Side-chain changes in a minibinder against a halobacterial thioredoxin family protein

A lone glutamate supplies the negative charge of the binding site on the target, a thioredoxin family protein from Halobacteria. It shares a helical stretch with a leucine and a valine, and neighbouring loops add threonines, a cysteine and accessible backbone. The binder has 79 residues and meets this surface mainly through its third helix. All structures and outcomes described here are computed, and none is measured.

Target sequence: MTANGGNGGGSLENERDKCGRSVPASVSDNPEKPLRVENADKLHEVIAAHGLVLVDCYTNGCTLCQAIEPVVGNVARATDATVVMVNPGNDLSLVERYNIRSVPTLLLFEDGNLVGRMADGFRGTDAVVAFVEETAS

Starting binder sequence: DKEAQRIIEEVLRKLKEIFKKNGYKLSRKEMKRLMEEAEEEIKRRARAAGFSPRRAEAMFTFLRIQFRNYVYEERERRQ

A model of the two together, with the target as the first chain:
Amino acid sequence: MTANGGNGGGSLENERDKCGRSVPASVSDNPEKPLRVENADKLHEVIAAHGLVLVDCYTNGCTLCQAIEPVVGNVARATDATVVMVNPGNDLSLVERYNIRSVPTLLLFEDGNLVGRMADGFRGTDAVVAFVEETAS
Amino acid sequence: DKEAQRIIEEVLRKLKEIFKKNGYKLSRKEMKRLMEEAEEEIKRRARAAGFSPRRAEAMFTFLRIQFRNYVYEERERRQ
Repeated sequence: MTANGGNGGGSLENERDKCGRSVPASVSDNPEKPLRVENADKLHEVIAAHGLVLVDCYTNGCTLCQAIEPVVGNVARATDATVVMVNPGNDLSLVERYNIRSVPTLLLFEDGNLVGRMADGFRGTDAVVAFVEETAS
Repeated sequence: DKEAQRIIEEVLRKLKEIFKKNGYKLSRKEMKRLMEEAEEEIKRRARAAGFSPRRAEAMFTFLRIQFRNYVYEERERRQ
């Protein structure tokens, strides 16, 4: 029986091959490109599979959201964070669970736990990299 | 869930029409009243559709996000 002892979010239970970035046969063809996910289930799969995840919450027709997209792409290249983009309009449980009140909103997850939030409108690459590196300790 | 999104879209469309009719400018008081009316409408429709109060709050929150973004975008386009 593989109970593994974990309760709650099970982030440690999801750390098999998905926790490492060194799985050769499953190396993603998008290691430094933001992933797009459609709902909370897919988002939580990514959060569980990676140790550090930056989530970019956006809506359609949002110019500031579009402007920050290259920035979070740069962050994916400059840090160890896996970057994921999601539109909470596709799954309102995200609005409920993470108290999303504006867009763009950046959420930082470490080992399955929300550890930081940045909802300050547009921020350049250096500011977001600092946010990621200073929050993930 | 499509029903929650439909309710949000219908109320949002009405808000956009009101904003346009007022020349893309509303005073702070007018905006506050409009948001209060939208909140009441969302919660009324959500209750009638069987959504929990918590889901109704999320529906209004997302409506407000979308409307505030729309207002911001219209202001930028006209400048």

In the starting model, binder Arg54 and Arg55 form salt bridges with target Glu96. Further along helix 3, binder Ala58, Thr61, Phe62 and Ile65 cover a largely nonpolar patch that includes target Leu92, Val95, Ile100 and Val103. Binder Asn69, Tyr72 and Glu73 meet the target segment from Gly61 to Leu64. Each step mutates the running best, initially this design, and is judged against it. Below, residues belong to the binder unless assigned to the target.

Step 1 makes R54Y, R55I and M59Y in helix 3. Predicted affinity is severely compromised. Both arginines previously pair with target Glu96, while Arg55 also rests against target Leu92 and Met59 grazes it. The variant cannot be placed reliably, so its contacts are unknown. Neither tyrosine nor isoleucine can form a salt bridge, making lost charge pairing a plausible cause, although the three mutations are not separated.

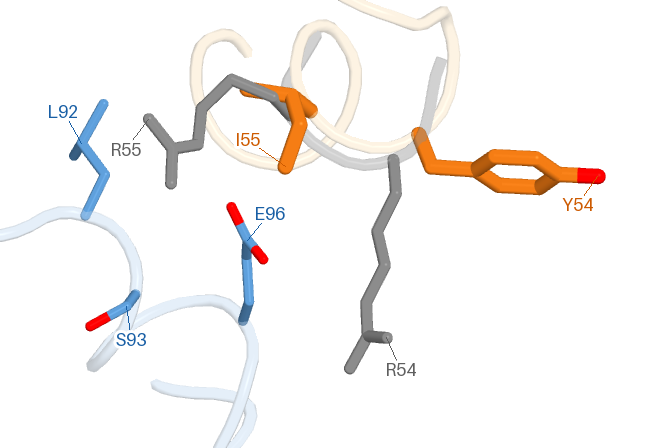
R54Y and R55I laid onto the earlier pose near target Leu92, Ser93 and Glu96, with old side chains in gray, new ones in orange and target residues in blue. Dashes in these pictures mark polar contacts in a single prediction; a bond that most other predictions lack is treated as absent in the text.

Step 2 combines I8T in helix 1 with A58I and N69M in helix 3. In essence, these push predicted binding sharply downward. In the running best, Ile8 skims target Leu92, Ala58 fits against target Val95 and Glu96, and Asn69 hydrogen bonds to the backbone of target Gly61. No dependable arrangement emerges for the variant. Isoleucine may be too bulky for the alanine's space, and methionine lacks the hydrogen-bonding amide.

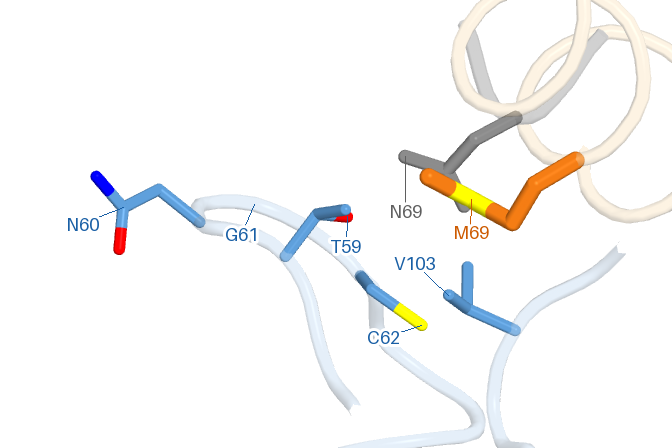
N69M beside target Thr59, Asn60, Gly61, Cys62 and Val103.

Step 3 introduces Q5T and I8L in helix 1. By prediction, the pair probably impairs binding. Gln5 hydrogen bonds to the backbone of target Gly89, whereas Thr5 makes no lasting contact, perhaps because it is too short. Leu8 only brushes target Leu92, as isoleucine does. A new contact between Thr61 and target Arg101 apparently fails to compensate, and the starting design is retained.

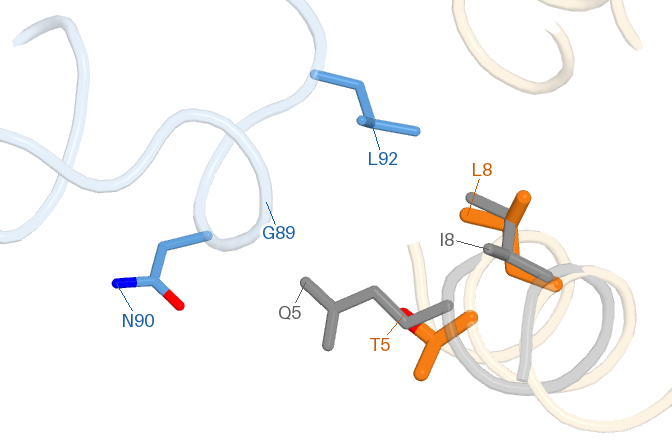
Q5T and I8L near target Gly89, Asn90 and Leu92.

Step 4 makes T61S and E76R in helix 3. In this variant, the binder's modelled hold on the target is essentially unchanged, and neither mutation is kept. Thr61 lies against target Val95, while serine, lacking the methyl group, only grazes target Val95 and Ile100. Arg76 just reaches target Thr63, where glutamate has no stable contact. Elsewhere, Asn69 switches its hydrogen bond from target Gly61 to Thr59, Tyr72 leaves target Leu64, and Glu73 loses its bond to the backbone of target Thr63. This end of the interface seems to tolerate some rearrangement.

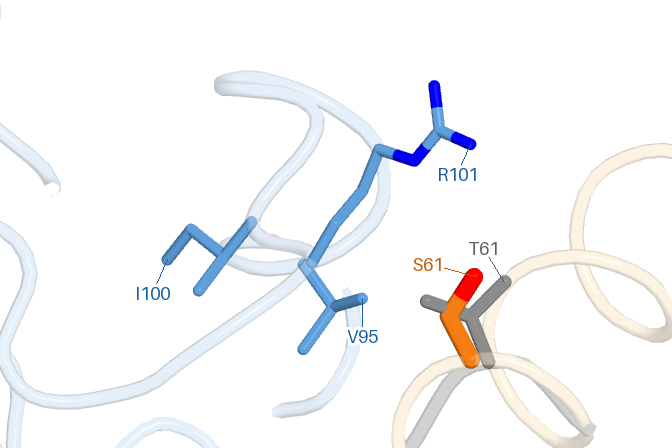
T61S beside target Val95, Ile100 and Arg101.

Step 5 places F62W and I65W in the middle of helix 3. With these, the computed affinity of the binder for the target falls steeply. Phe62 sits among target Thr59, Pro88, Gly89 and Leu92, and Ile65 lies along the target loop from Ile100 to Val103. The double mutant has no well-defined binding mode. Two large indole rings may prevent the helix from seating, though their separate costs cannot be read from this step.

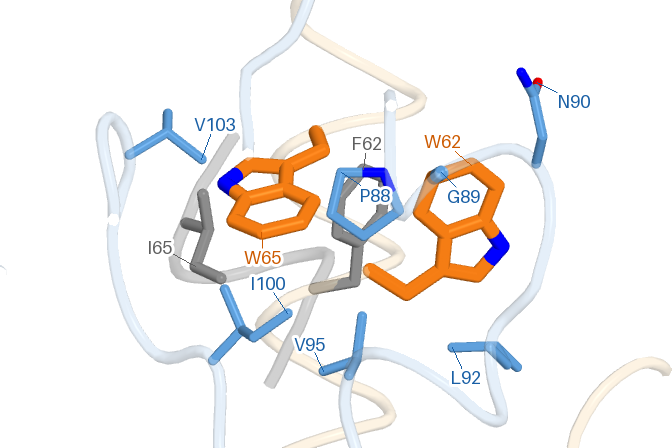
F62W and I65W with target Pro88, Gly89, Leu92, Val95, Ile100 and Val103.

Step 6 pairs K32R in helix 2 with E73K in helix 3. With both, the modelled complex seems more tightly bound, and the variant becomes the running best. Position 32 makes no persistent contact in either form. Glu73 hydrogen bonds to the side chain and backbone of target Thr63, whereas Lys73 merely brushes target Gly61. Meanwhile, Thr61 gains contact with target Arg101, Tyr72 settles against target Thr63, and Asn69 exchanges its bond to target Gly61 for one to target Thr59. The added packing may outweigh the lost bonds. The Asn69 exchange alone is an unlikely explanation, since it also occurs in step 4.

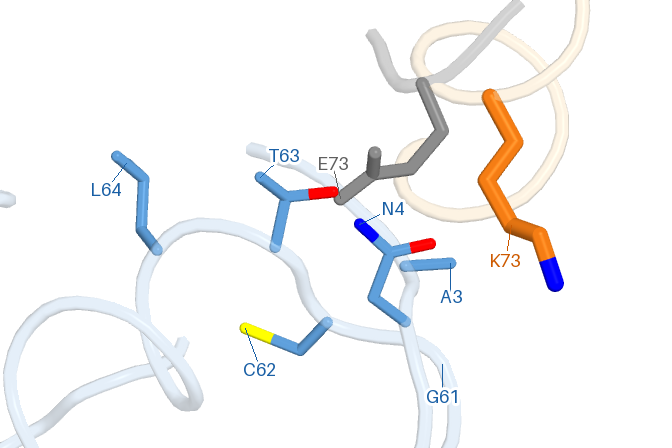
E73K near target Gly61, Cys62, Thr63 and Leu64.

Step 7 makes R64K and N69Q in helix 3. Expected affinity is compromised, and both are dropped. Arg64 has no regular partner in the running best, but Lys64 brings its positive charge close to target Arg101. Gln69 touches target Cys62 and Val103 without the hydrogen bond that asparagine makes to target Thr59, and Tyr72 loses contact with target Thr63. Charge repulsion, an overlong amide side chain or both could explain why such conservative changes carry a cost.

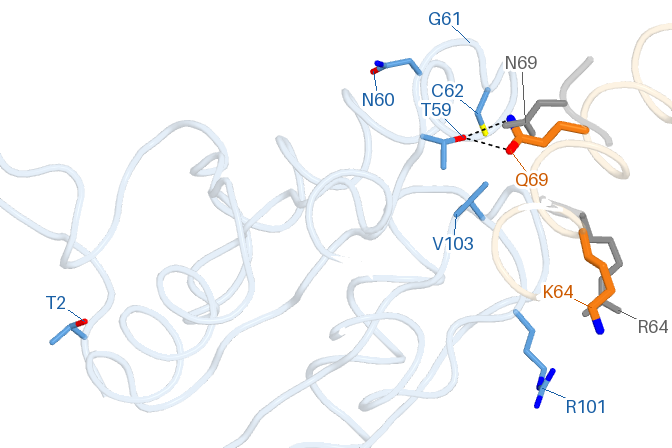
N69Q and R64K with target Thr59, Gly61, Cys62, Arg101 and Val103.

Step 8 combines I18V in helix 1 with R68D in helix 3. Overall, they push computed binding upward, and both enter the running best. Neither position engages the target consistently, before or after. The new contact is a hydrogen bond from Gln66 to target Thr59. An indirect adjustment of helix 3 is possible, but the contacts do not reveal which mutation is responsible or how.

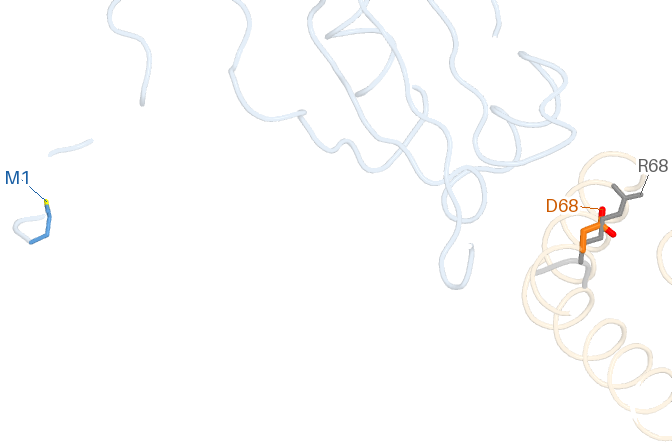
R68D with target Met1.

Step 9 introduces R55E, N69S and E76R along helix 3. The prediction is that this set probably impairs binding severely. Arg55 ordinarily leans on target Leu92 and pairs with target Glu96, and Asn69 bonds to target Thr59 while touching target Gly61 and Cys62. The variant's placement is uncertain, but Glu55 would face a like charge and serine may fall short of the loop. E76R, at the margin near target Thr63, is a less likely cause because it is tolerated in step 4.

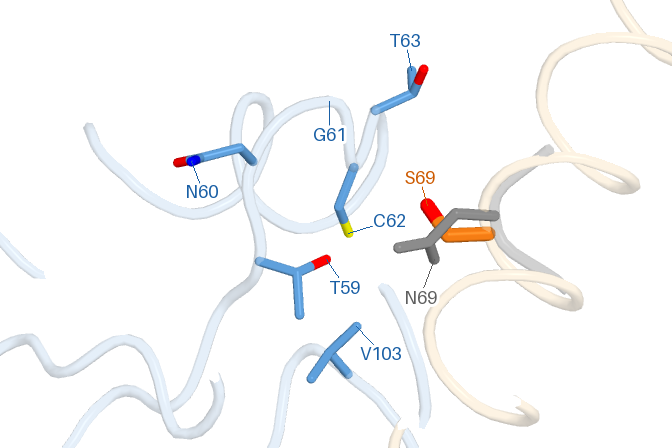
N69S beside target Thr59, Gly61, Cys62, Thr63 and Val103.

Step 10 makes D1S at the amino terminus, Q5H in helix 1 and K29G in helix 2. In this variant, the binder's predicted hold on the target is stronger, and all three are carried forward. His5 preserves the glutamine's hydrogen bond to the backbone of target Gly89 and adds packing against target Leu92. A ring offering both a polar nitrogen and a flat face seems well suited to this spot. Positions 1 and 29 stay out of regular contact, but their contribution cannot be excluded.

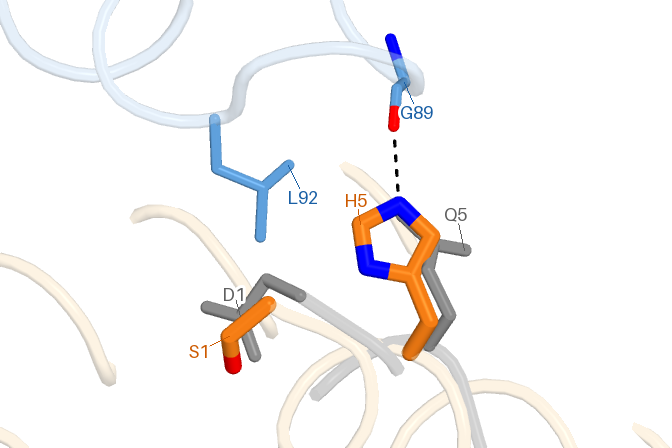
Q5H and D1S with target Gly89 and Leu92.

Step 11 makes R54T and A58R in helix 3. With these, the expected affinity for the target falls far below that of the running best. By now Arg54 engages target Glu96 through a salt bridge, packing and a backbone hydrogen bond, and Ala58 remains against target Val95 and Glu96. No trustworthy complex is obtained. Arginine at 58 evidently does not rescue the loss at 54, possibly because it crowds a closely fitted position.

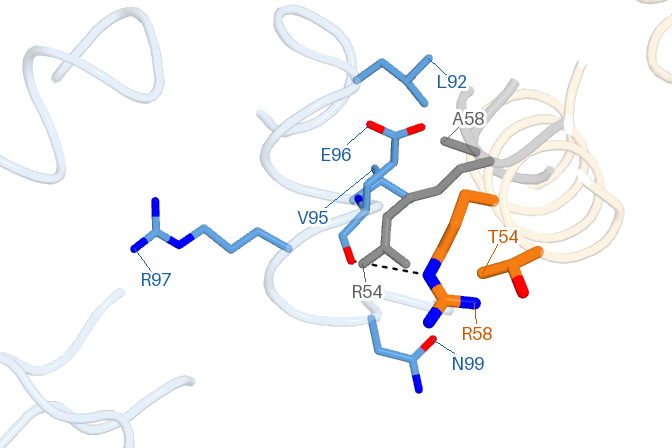
A58R and R54T near target Leu92, Val95, Glu96 and Arg97.

Step 12 pairs N22H in helix 1 with S52T in the loop before helix 3. With both, the computed complex seems about as tightly bound, and the running best stands. Neither the old nor the new side chains make sustained contact with the target, consistent with modest changes outside the interface mattering little.

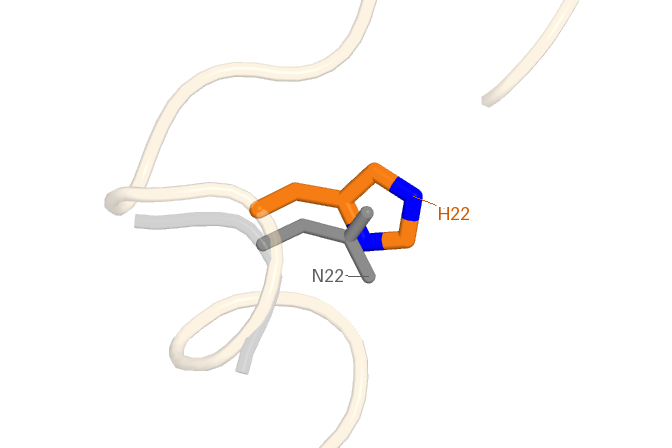
N22H, with no target residue close enough to be drawn.

Step 13 combines A4T in helix 1 with M59E and F62V in helix 3. Modelled affinity is heavily compromised. Ala4 and Met59 only skim target Leu92, whereas Phe62 lies against target Thr59, Gly89 and Leu92. The variant's docking is unresolved. Valine would probably leave much of the ring's space empty, and glutamate would put a charge beside the target leucine. Either could contribute, as could A4T.

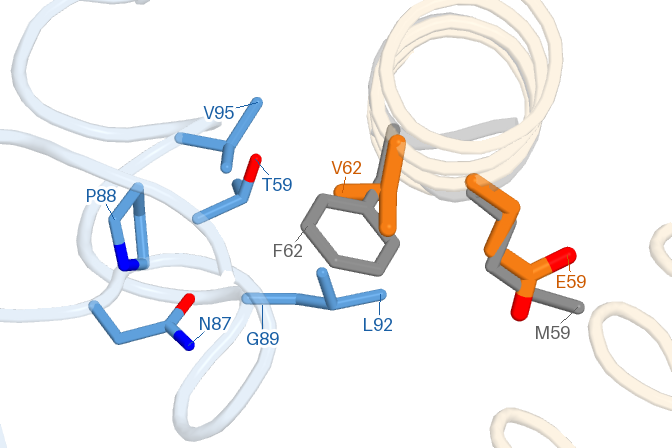
F62V and M59E with target Thr59, Pro88, Gly89, Leu92 and Val95.

Step 14 makes F62W and E76K in helix 3. On balance, they push predicted binding downward, and neither is kept. Trp62 retains the phenylalanine's partners and adds target Pro88 and Val95, while Lys76 gives up a glancing contact with target Thr63. However, Arg54 loses its packing against target Glu96, and Asn69 loses both its bond to target Thr59 and its contact with target Gly61. The larger ring may gain local contact at the expense of the fit on either side, which would also agree with step 5.

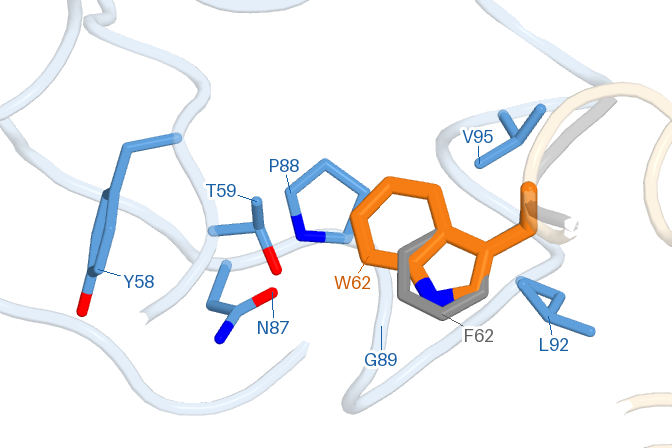
F62W among target Thr59, Pro88, Gly89, Leu92 and Val95.

Step 15 introduces R54W, A58Y and F62Y in helix 3. As modelled, the combination probably impairs binding greatly. The original residues span target Glu96, Val95, Leu92, Gly89 and Thr59, and no credible geometry is found for their replacements. Tryptophan cannot keep the salt bridge, Tyr58 would need far more room than alanine, and Tyr62 adds a hydroxyl to a mostly nonpolar contact. The individual effects remain unresolved.

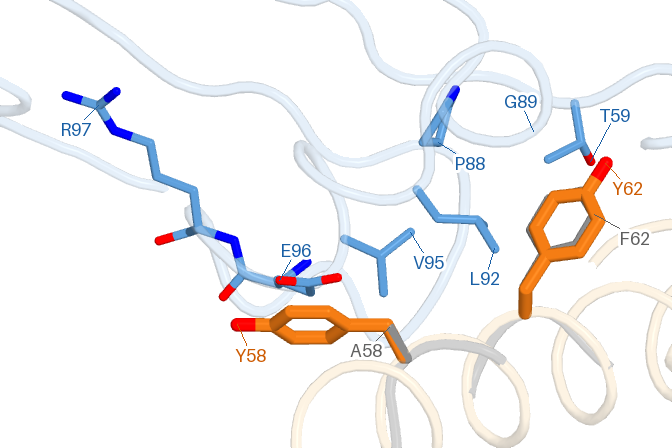
F62Y and A58Y laid onto the earlier pose, with target Thr59, Gly89, Leu92, Val95 and Glu96.

Step 16 pairs A58E with F62Y. In this variant, the binder's expected hold on the target is much weaker. Although Arg54 is retained, the binder again finds no settled position. Glutamate would bring bulk and negative charge to where Ala58 meets target Val95 and Glu96. The tyrosine hydroxyl may also fit poorly near target Thr59 and Gly89, but F62Y is never examined without a change at 58.

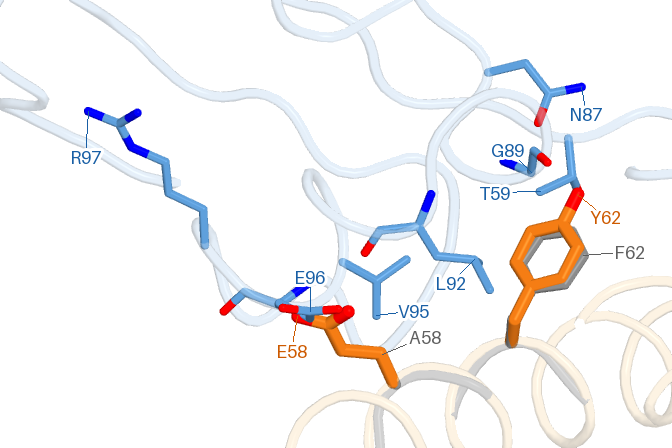
F62Y and A58E laid onto the earlier pose, with target Thr59, Gly89, Leu92, Val95 and Glu96.

Step 17 combines I8K in helix 1 with I65T and E76V in helix 3. With these, the predicted affinity of the binder falls sharply. Ile65 covers the target loop from Ile100 to Val103, while Ile8 and Glu76 lightly touch target Leu92 and Thr63, respectively. The model is too uncertain to assign new contacts. A smaller, polar threonine may cover the loop poorly, and lysine may be unwelcome beside the target leucine.

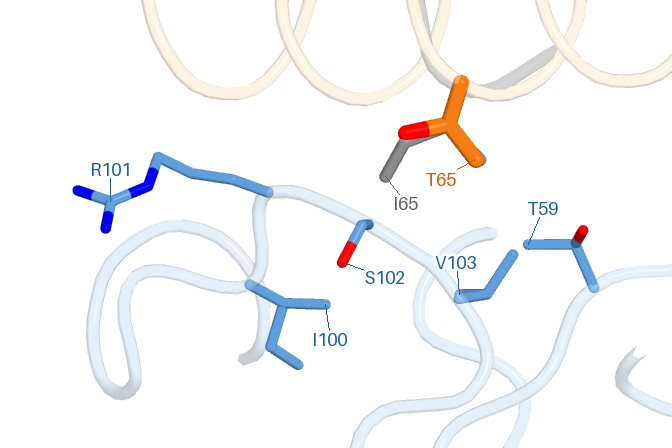
I65T laid onto the earlier pose, with target Thr59, Ile100, Arg101, Ser102 and Val103.

The best design overall is that of step 10, carrying D1S, Q5H, I18V, K29G, K32R, R68D and E73K. It is predicted to bind far better than the starting design, and its interface is modelled with confidence.

Final binder sequence: SKEAHRIIEEVLRKLKEVFKKNGYKLSRGEMRRLMEEAEEEIKRRARAAGFSPRRAEAMFTFLRIQFDNYVYKERERRQ

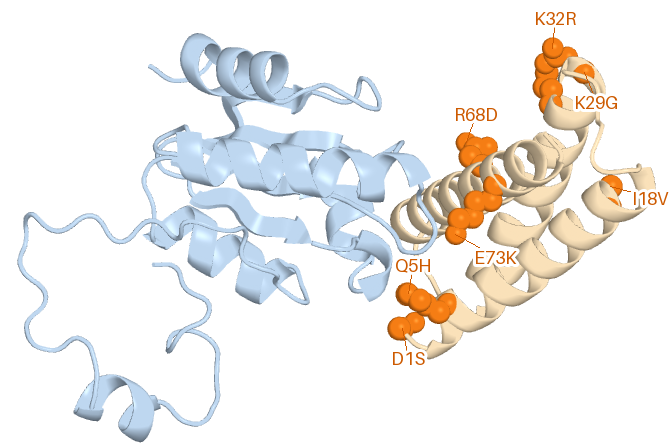
The whole final complex, with the target in pale blue, the binder in pale orange and side chains that differ from the start as orange spheres.

For this target, the predictions favor a helix with a positive end, a closely fitted nonpolar middle and a polar far end. Arginines at 54 and 55 pair with target Glu96. In the middle, the favored arrangement is a small alanine at 58 against target Val95, phenylalanine at 62 against target Gly89 and Leu92, and isoleucine at 65 along target Ile100 to Val103, with threonine or serine tolerated at 61. Beyond these, the amides of Gln66 and Asn69 bond to target Thr59, and Tyr72 and Lys73 rest against target Thr63 and Gly61. From helix 1, histidine at 5 reaches both the backbone of target Gly89 and the side chain of target Leu92.

Because the mutations come in groups, the cautions are inferences. The predictions disfavor removing the arginines or placing acids near target Glu96, enlarging position 58, changing the size or polarity of 62 and 65, and giving up the hydrogen bonds made by positions 5 and 69.